The binder covers a patch of a bacterial type II toxin-antitoxin system HicB family antitoxin where an exposed β-strand edge runs beside a helix. The strand offers backbone hydrogen bonds, and the helix offers nonpolar side chains interspersed with acidic ones. Every structure and binding effect described here is computed, and none is measured.

Target sequence: MERYIGILRKTRSSDFGVEFPDLPGCFSAGSTLEEARAMASEALRLHLDGLAEDGENQPAPSDLDDVEKGLRGKRGEDFYALVEVEAEPEEQKVVRVNITLEEKLLKEIDSAASQEGMTRSGFLAEAARRSMSKARSTRPKSRARARRS

Starting design, a 92-residue minibinder: MEYELYYKKEIDGDTFFVAIKVKEKENKLYIKMALAVVSKDGKSKVIHRITMVKPIKSEEEKKYLRENVDKIIEELVKKADEEIEEYAKRKR

Predicted complex (target, then binder):
Amino acid sequence: MERYIGILRKTRSSDFGVEFPDLPGCFSAGSTLEEARAMASEALRLHLDGLAEDGENQPAPSDLDDVEKGLRGKRGEDFYALVEVEAEPEEQKVVRVNITLEEKLLKEIDSAASQEGMTRSGFLAEAARRSMSKARSTRPKSRARARRS
Amino acid sequence: MEYELYYKKEIDGDTFFVAIKVKEKENKLYIKMALAVVSKDGKSKVIHRITMVKPIKSEEEKKYLRENVDKIIEELVKKADEEIEEYAKRKR
């Protein structure tokens, strides 16, 4: 199980926030400690999945002592605590989606999936992951959907 | 709802790619950013990443976030640009 030490913070005027010293850029929030911790578990899963997708190694979790030492003298919050957060299980949820495809294309997908020993869903997921990796090196900003006014 | 922004910058032969995604689903706000560099020798790596998950408590809050998503994206672009500048400065 993937577990990391999170730093829980809150000011009088803010929600609870969690951040992870071992995973810079991984954050969560919630209006209660319990909620912020649950959101942190999901944020961990998403962050670790992103690292794996990009071929990066998962950082080793720091010990609580090491995290606490790094926090000494860093005060400016009304409250903070150290919490151990377990990442949500990988692929724990299968989401049913409805898509529309041409019949001939679907047959080709099923044939290709079968040749590779995959389900339809597995084939589509892998193809999408491969395509998304290629897309990040092309066509930046051209497809952004900003809110009007 | 889902908003995506992709852009690139070239500095001293390196090309930086930024991907920003802001999504709301099942009363949660998801923010992801990845900043990658492709060096002039063709090698690439991700140099910065943000992942954030936050609950949305009401339909009114959901509407408010949709009306202010451009501010969220602007902050992420500013962060990405700062990281690009820092990385480029360190190489030269």

The binder's fourth strand pairs with the target through the backbone, Thr51 with target Gly25 and Phe27, and Val53 with target Phe27 and Ala29. At one end, binder Arg49 reaches target Asp54 and Glu56. From the third strand, binder Lys28 and Tyr30 meet Glu42 on the target helix. This is the first working design.

If we introduce Arg49Ile, the prediction is looser binding. The binder's arginine lies along target His47, Gly50 and Leu51, hydrogen-bonds to the Gly50 backbone and forms salt bridges with Asp54 and Glu56. Isoleucine keeps only the packing against His47 and Leu51, and the pose shifts. A short hydrocarbon cannot pair with the acids at this end of the helix, which probably explains the loss. Arg49 stays.

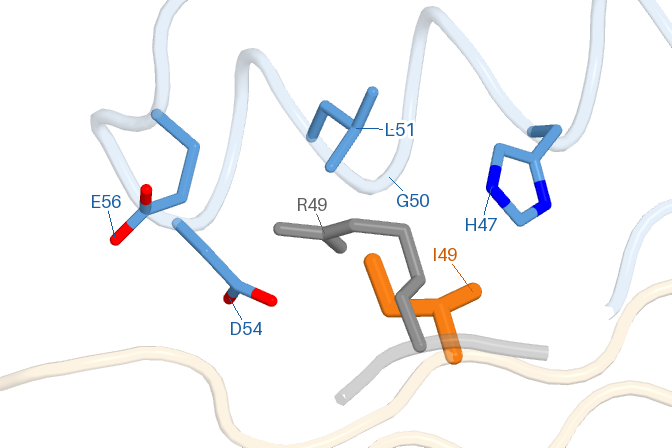
Arg49Ile beside target His47, Gly50, Leu51, Asp54 and Glu56, with the old side chain in gray, the new one in orange and the target's residues in blue. Dashes in these pictures mark polar contacts in a single prediction; the text follows the consensus of the predictions, so the two can differ.

Predicted binding after His48Tyr + Lys54Arg is better than that of the working design. Neither histidine nor tyrosine at binder position 48 makes a steady target contact, and arginine at 54 rests on target Ala29 just as lysine does. The pose shifts, and binder Arg49 comes away from target Gly50. These contacts do not explain the gain, and neither mutation can be credited alone. Both enter the working design.

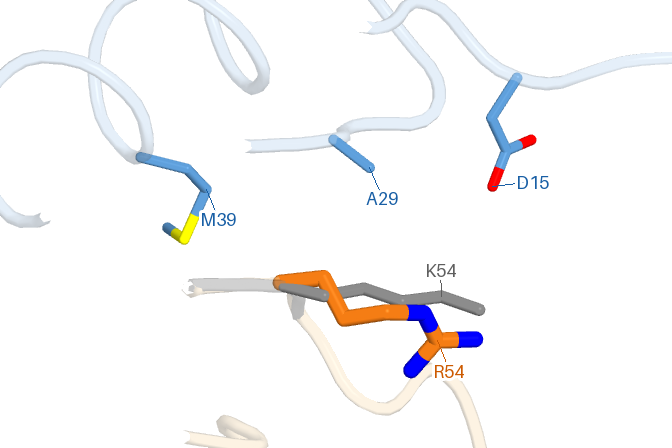
Lys54Arg with target Asp15, Ala29 and Met39.

The Ile50Leu variant's affinity for the target is estimated to be higher than that of the working design. Isoleucine on the binder's fourth strand only grazes target Gly25, whereas leucine packs against Phe27. Leucine branches one carbon farther from the backbone, which may help it reach the ring. Binder Tyr48 also settles on target Gly25, and Arg49 regains Gly50 while losing its salt bridge to Glu56. Leu50 is carried forward.

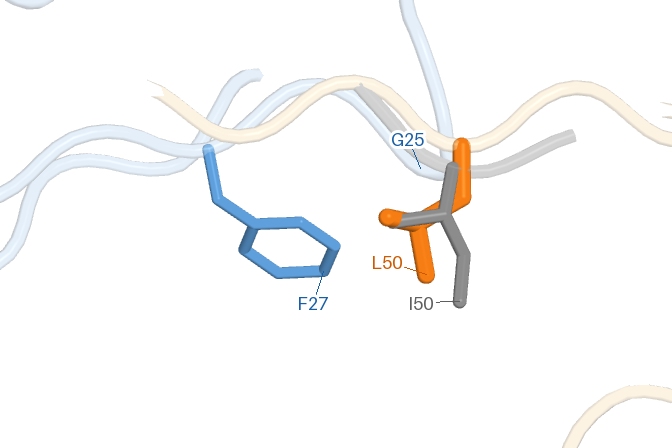
Ile50Leu with target Gly25 and Phe27.

Arg49Glu + Arg54Ala likely makes the binder a looser one than the working design. Glutamate at 49 touches target Leu51 but puts a negative charge near Asp54, where arginine makes a salt bridge. Binder Arg54, which in the working design now pairs with target Asp15 and rests on Ala29, becomes an alanine that hardly reaches the surface. Charge repulsion is a plausible cause, though both mutations remove contacts. New contacts from binder Lys32 and Val53 evidently do not compensate, and the pair is dropped.

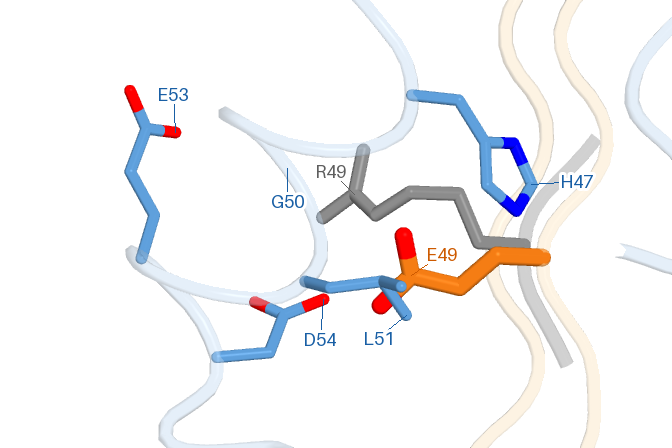
Arg49Glu with target His47, Gly50, Leu51, Glu53 and Asp54.

Predicted affinity for the target after Lys91Arg: essentially unchanged. The position lies at the end of the binder's helix, and neither side chain makes steady contact with the target. Exchanging one positive residue for another away from the interface should matter little. The working design keeps Lys91.

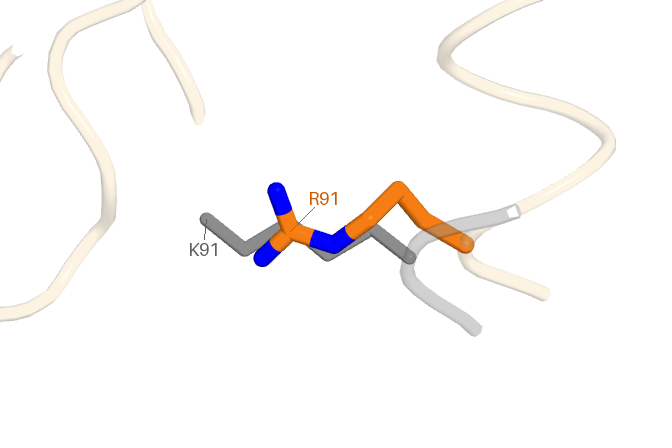
Lys91Arg, with no target residue near enough to draw.

Binding-wise, the Met52Gly + Arg54Met variant is predicted to be improved. Glycine gives up most of binder Met52's packing on target Phe27, and methionine at 54 keeps the Ala29 contact without the salt bridge to Asp15. Between them, binder Val53 gains packing on target Met39 and Glu42, while Tyr48 leaves Gly25. The pair may let the strand sit more snugly against the target helix, although the separate contributions are unknown. Both mutations join the working design.

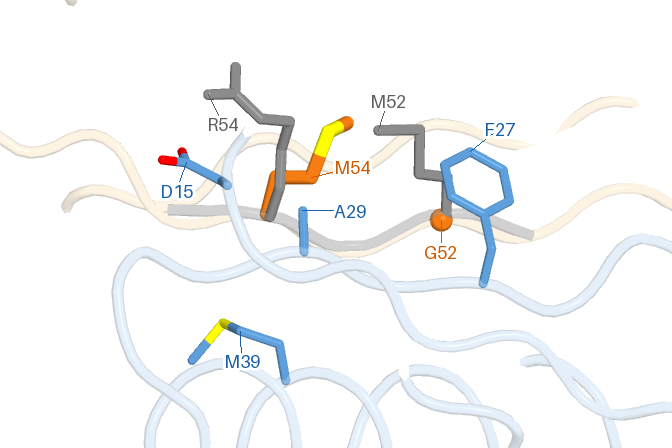
Arg54Met and Met52Gly with target Asp15, Phe27, Ala29 and Met39.

If we introduce Tyr30Phe + Pro55Gly, we expect binding to hold about steady. Phenylalanine keeps the binder's ring against target Glu42 and Leu46 but lacks the hydroxyl that hydrogen-bonds to Glu42. Glycine trades proline's packing on target Gly30, Glu35 and Met39 for a backbone hydrogen bond with Ala29, possible because glycine has the amide hydrogen that proline lacks. Binder Lys57 moves from target Glu35 to Ser31. Gains and losses may cancel, and neither mutation is kept.

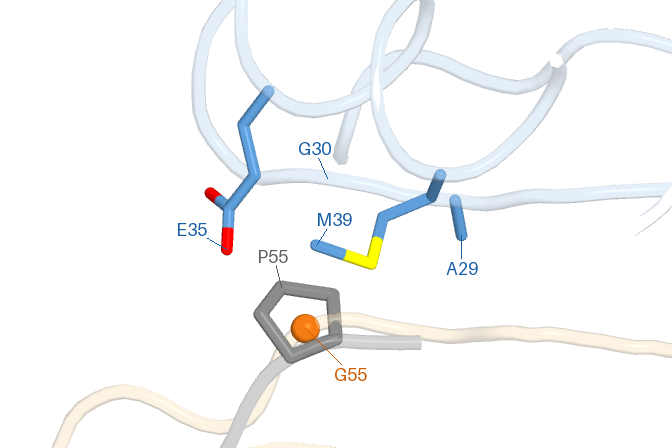
Pro55Gly with target Ala29, Gly30, Glu35 and Met39.

Binding after Lys32Ile + Arg49Phe is computed to be worse than that of the working design. Binder Lys32 only brushes target Leu46, and isoleucine makes no steady contact. Phenylalanine at 49 still covers target His47 and Gly50 but cannot form the salt bridge with Asp54. The pose shifts, with binder Val46 reaching target Glu56 and Lys57 switching from Glu35 to Asp15. The missing positive charge at 49 is a reasonable suspect, given Arg49Ile, but is not isolated here. The pair is discarded.

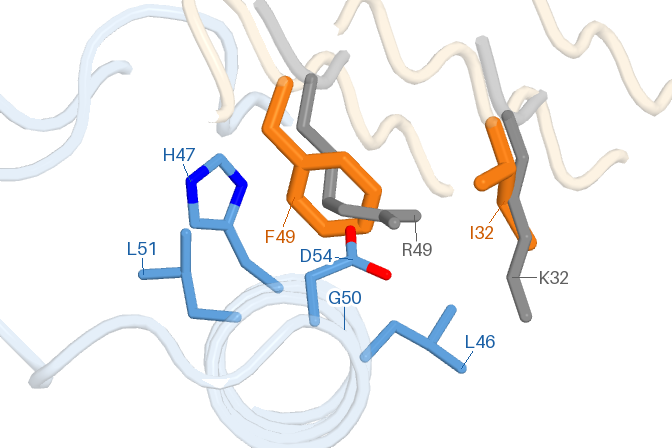
Arg49Phe and Lys32Ile with target Leu46, His47, Gly50, Leu51 and Asp54.

The Ser39Thr + Leu65Ile variant's affinity is estimated to be close to that of the working design. These conservative changes sit in the binder's third strand and helix, with no steady target contact before or after. Binder Lys57 loses its salt bridge to target Glu35, which suggests that this link is dispensable. The working design stays as it is.

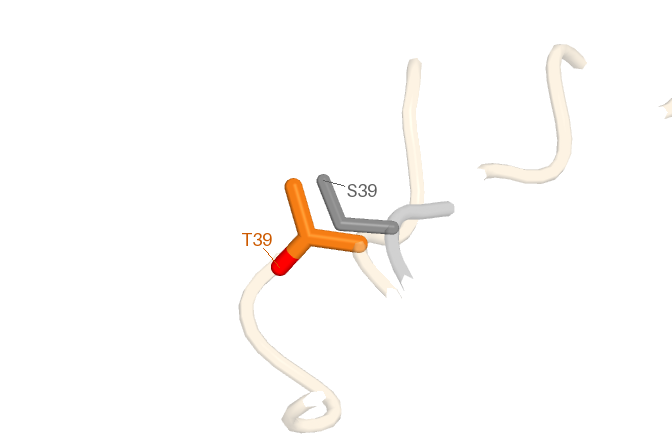
Ser39Thr, with no target residue within drawing range.

Val46Pro + Leu50Phe likely leaves the binder neither tighter nor looser. Proline keeps valine's contact with target Asp54 and adds Glu56. Phenylalanine at binder position 50 covers target Gly25 and Phe27, as leucine now does. The site seems to accommodate a larger nonpolar group with no evident benefit, so Val46 and Leu50 remain.

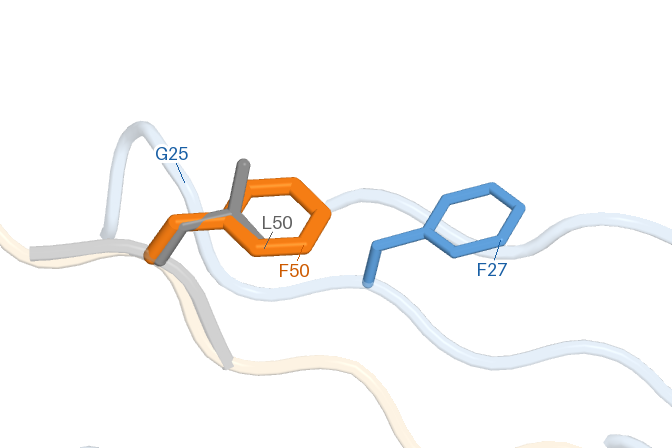
Leu50Phe with target Gly25 and Phe27.

Predicted affinity after Arg49Leu + Gly52Ala: sharply reduced. Leucine packs on target His47, Gly50 and Leu51 but forfeits the Asp54 salt bridge, while alanine's methyl group meets Phe27. The pose shifts and binder Tyr30 loses target Leu46, although Lys32 finds a salt bridge with target Glu53. Nonpolar packing again seems a poor substitute for the charge at 49. The alanine may add to the penalty, but its share is unknown. Neither is retained.

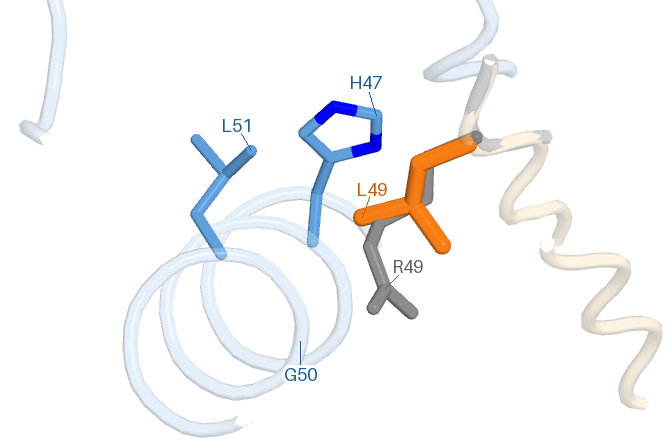
Arg49Leu with target His47, Gly50 and Leu51, the old binder laid onto the new pose.

Binding-wise, the Val53Glu + Lys57Tyr variant is predicted to be severely impaired. It cannot be placed on the target with confidence, so only the old contacts offer clues. Binder Val53 pairs with the target strand and nestles against Met39, Glu42 and Ala43. Glutamate would bring a negative charge into this close-packed spot, next to another acid. Tyrosine would also end binder Lys57's salt bridge with target Glu35, though other variants lose that link without harm. The working design is unchanged.

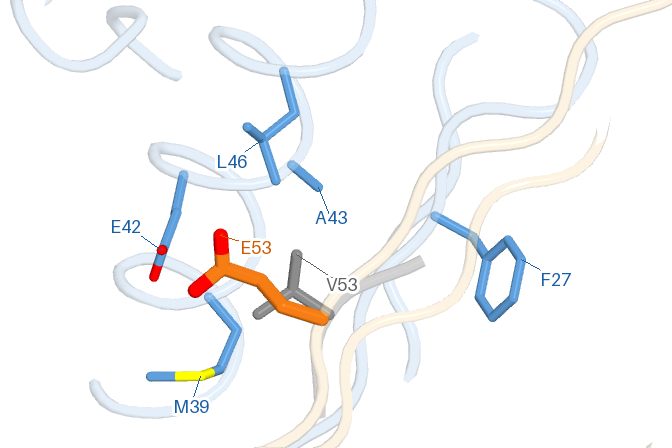
Val53Glu, laid onto the earlier design's pose, with target Phe27, Met39, Glu42, Ala43 and Leu46.

If we introduce Lys28Tyr + Lys57Asp, the prediction is much looser binding. No reliable arrangement of the complex emerges. In the working design, binder Lys28 lies across target Met39 and pairs with Glu42, while Lys57 pairs with Glu35. The mutations remove both positive charges and add a negative one facing an acidic surface, which may account for the drop. Both lysines stay.

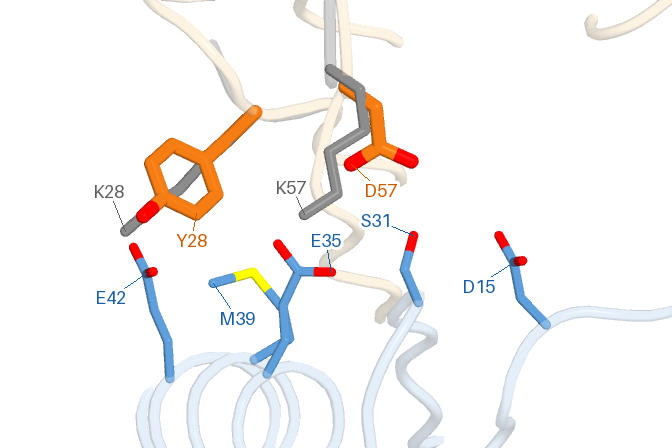
Lys28Tyr and Lys57Asp, laid onto the earlier design's pose, with target Asp15, Ser31, Glu35, Met39 and Glu42.

Expected binding after Lys28Ile + Val53Tyr is far worse than that of the working design. The binder's placement is again uncertain. Isoleucine cannot reproduce the lysine's salt bridge to target Glu42, and tyrosine is probably too bulky for the space valine fills against target Met39 and Ala43. Either could be responsible, and both are set aside.

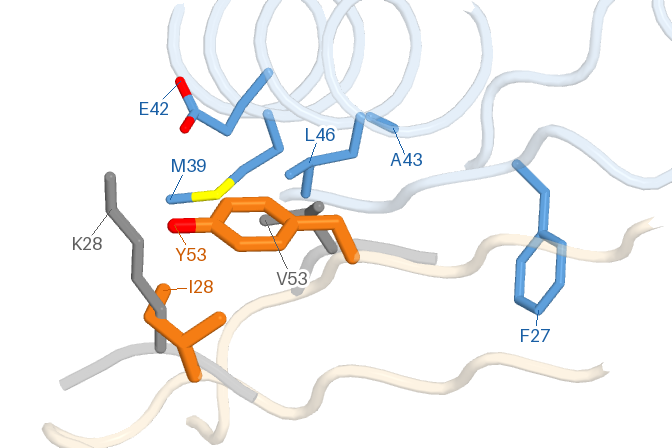
Val53Tyr and Lys28Ile with target Phe27, Met39, Glu42, Ala43 and Leu46.

The Val46Asn + Thr51Leu variant's affinity is estimated to be far lower than that of the working design. Its docking is too uncertain to assign contacts. Binder Val46 rests on target Asp54, while Thr51 pairs with the target strand, packs against Leu46 and His47, and hydrogen-bonds to His47. Leucine is larger and has no hydroxyl, so it could disturb both the fit and the bonding, although asparagine may contribute too. The pair is not adopted.

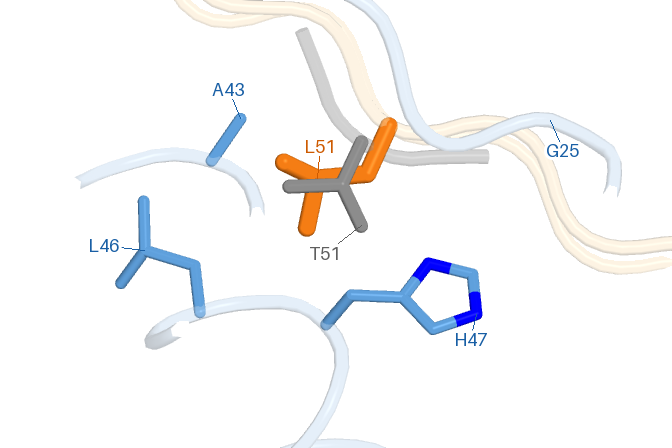
Thr51Leu with target Gly25, Ala43, Leu46 and His47.

Arg49His likely makes the binder looser than the working design. Histidine packs on target Gly50, Leu51 and Asp54 and hydrogen-bonds to Asp54, but the salt bridge and the His47 contact are gone. Since histidine is shorter and mostly neutral, this single mutation suggests that a hydrogen bond cannot replace arginine's reach and charge. Arg49 remains.

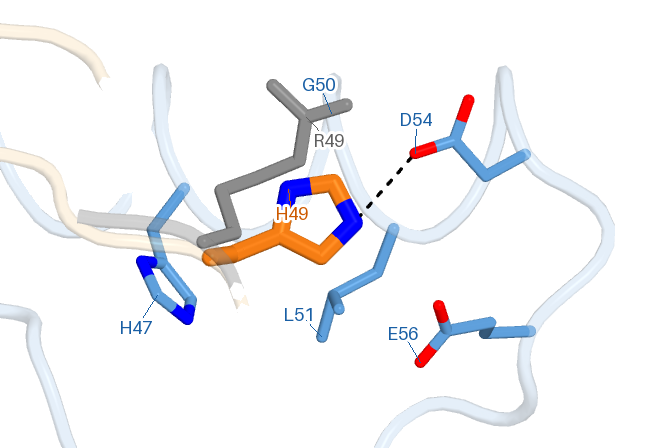
Arg49His with target His47, Gly50, Leu51, Asp54 and Glu56.

Predicted affinity after Tyr6Glu + Lys71Glu: improved. The positions lie in the binder's first strand and helix, and neither touches the target steadily before or after. The contacts offer no explanation, though an indirect effect on the binder's fold is possible. Both mutations enter the working design.

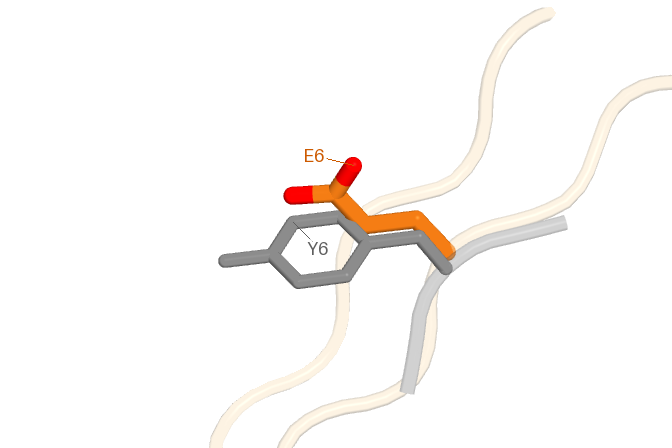
Tyr6Glu, with no target residue close enough to appear.

This last working design is the best overall, carrying Tyr6Glu + His48Tyr + Ile50Leu + Met52Gly + Lys54Met + Lys71Glu. It is predicted to bind far better than the starting design, with a confidently modelled interface in which binder Tyr48 rests on target Gly25, Met54 on Phe27 and Ala29, and Lys57 pairs with Asp15.

Final design: MEYELEYKKEIDGDTFFVAIKVKEKENKLYIKMALAVVSKDGKSKVIYRLTGVMPIKSEEEKKYLRENVDEIIEELVKKADEEIEEYAKRKR

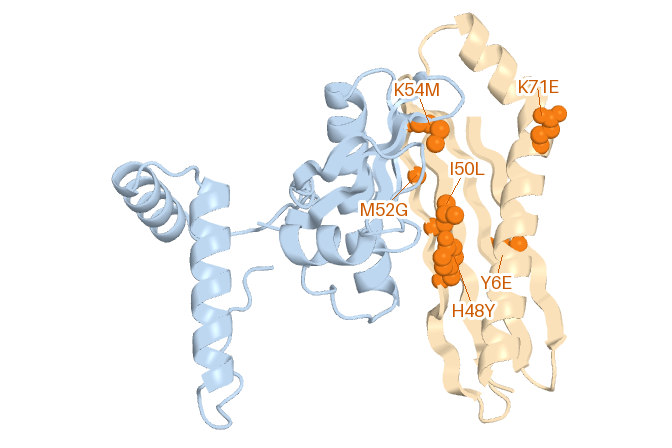
The whole final complex, with the target in pale blue, the binder in pale orange and the side chains that differ from the start as orange spheres.

For this target, the predictions favor a binder strand paired with target Gly25, Phe27 and Ala29, with compact side chains facing the helix: threonine at 51 to hydrogen-bond with target His47, and valine at 53 against target Met39 and Ala43. On the strand's other face they favor nonpolar cover for target Phe27, with leucine at 50 and the combination of glycine at 52 and methionine at 54. The target's acids are best met by long positive side chains, most clearly binder Arg49 at Asp54 and probably Lys28 at Glu42, where the ring of binder Tyr30 also packs.

The predictions argue against neutral or acidic replacements at binder position 49. They also discourage added bulk at 51, bulk or negative charge at 53, and loss of the lysine at 28, although those changes appear only alongside a second mutation.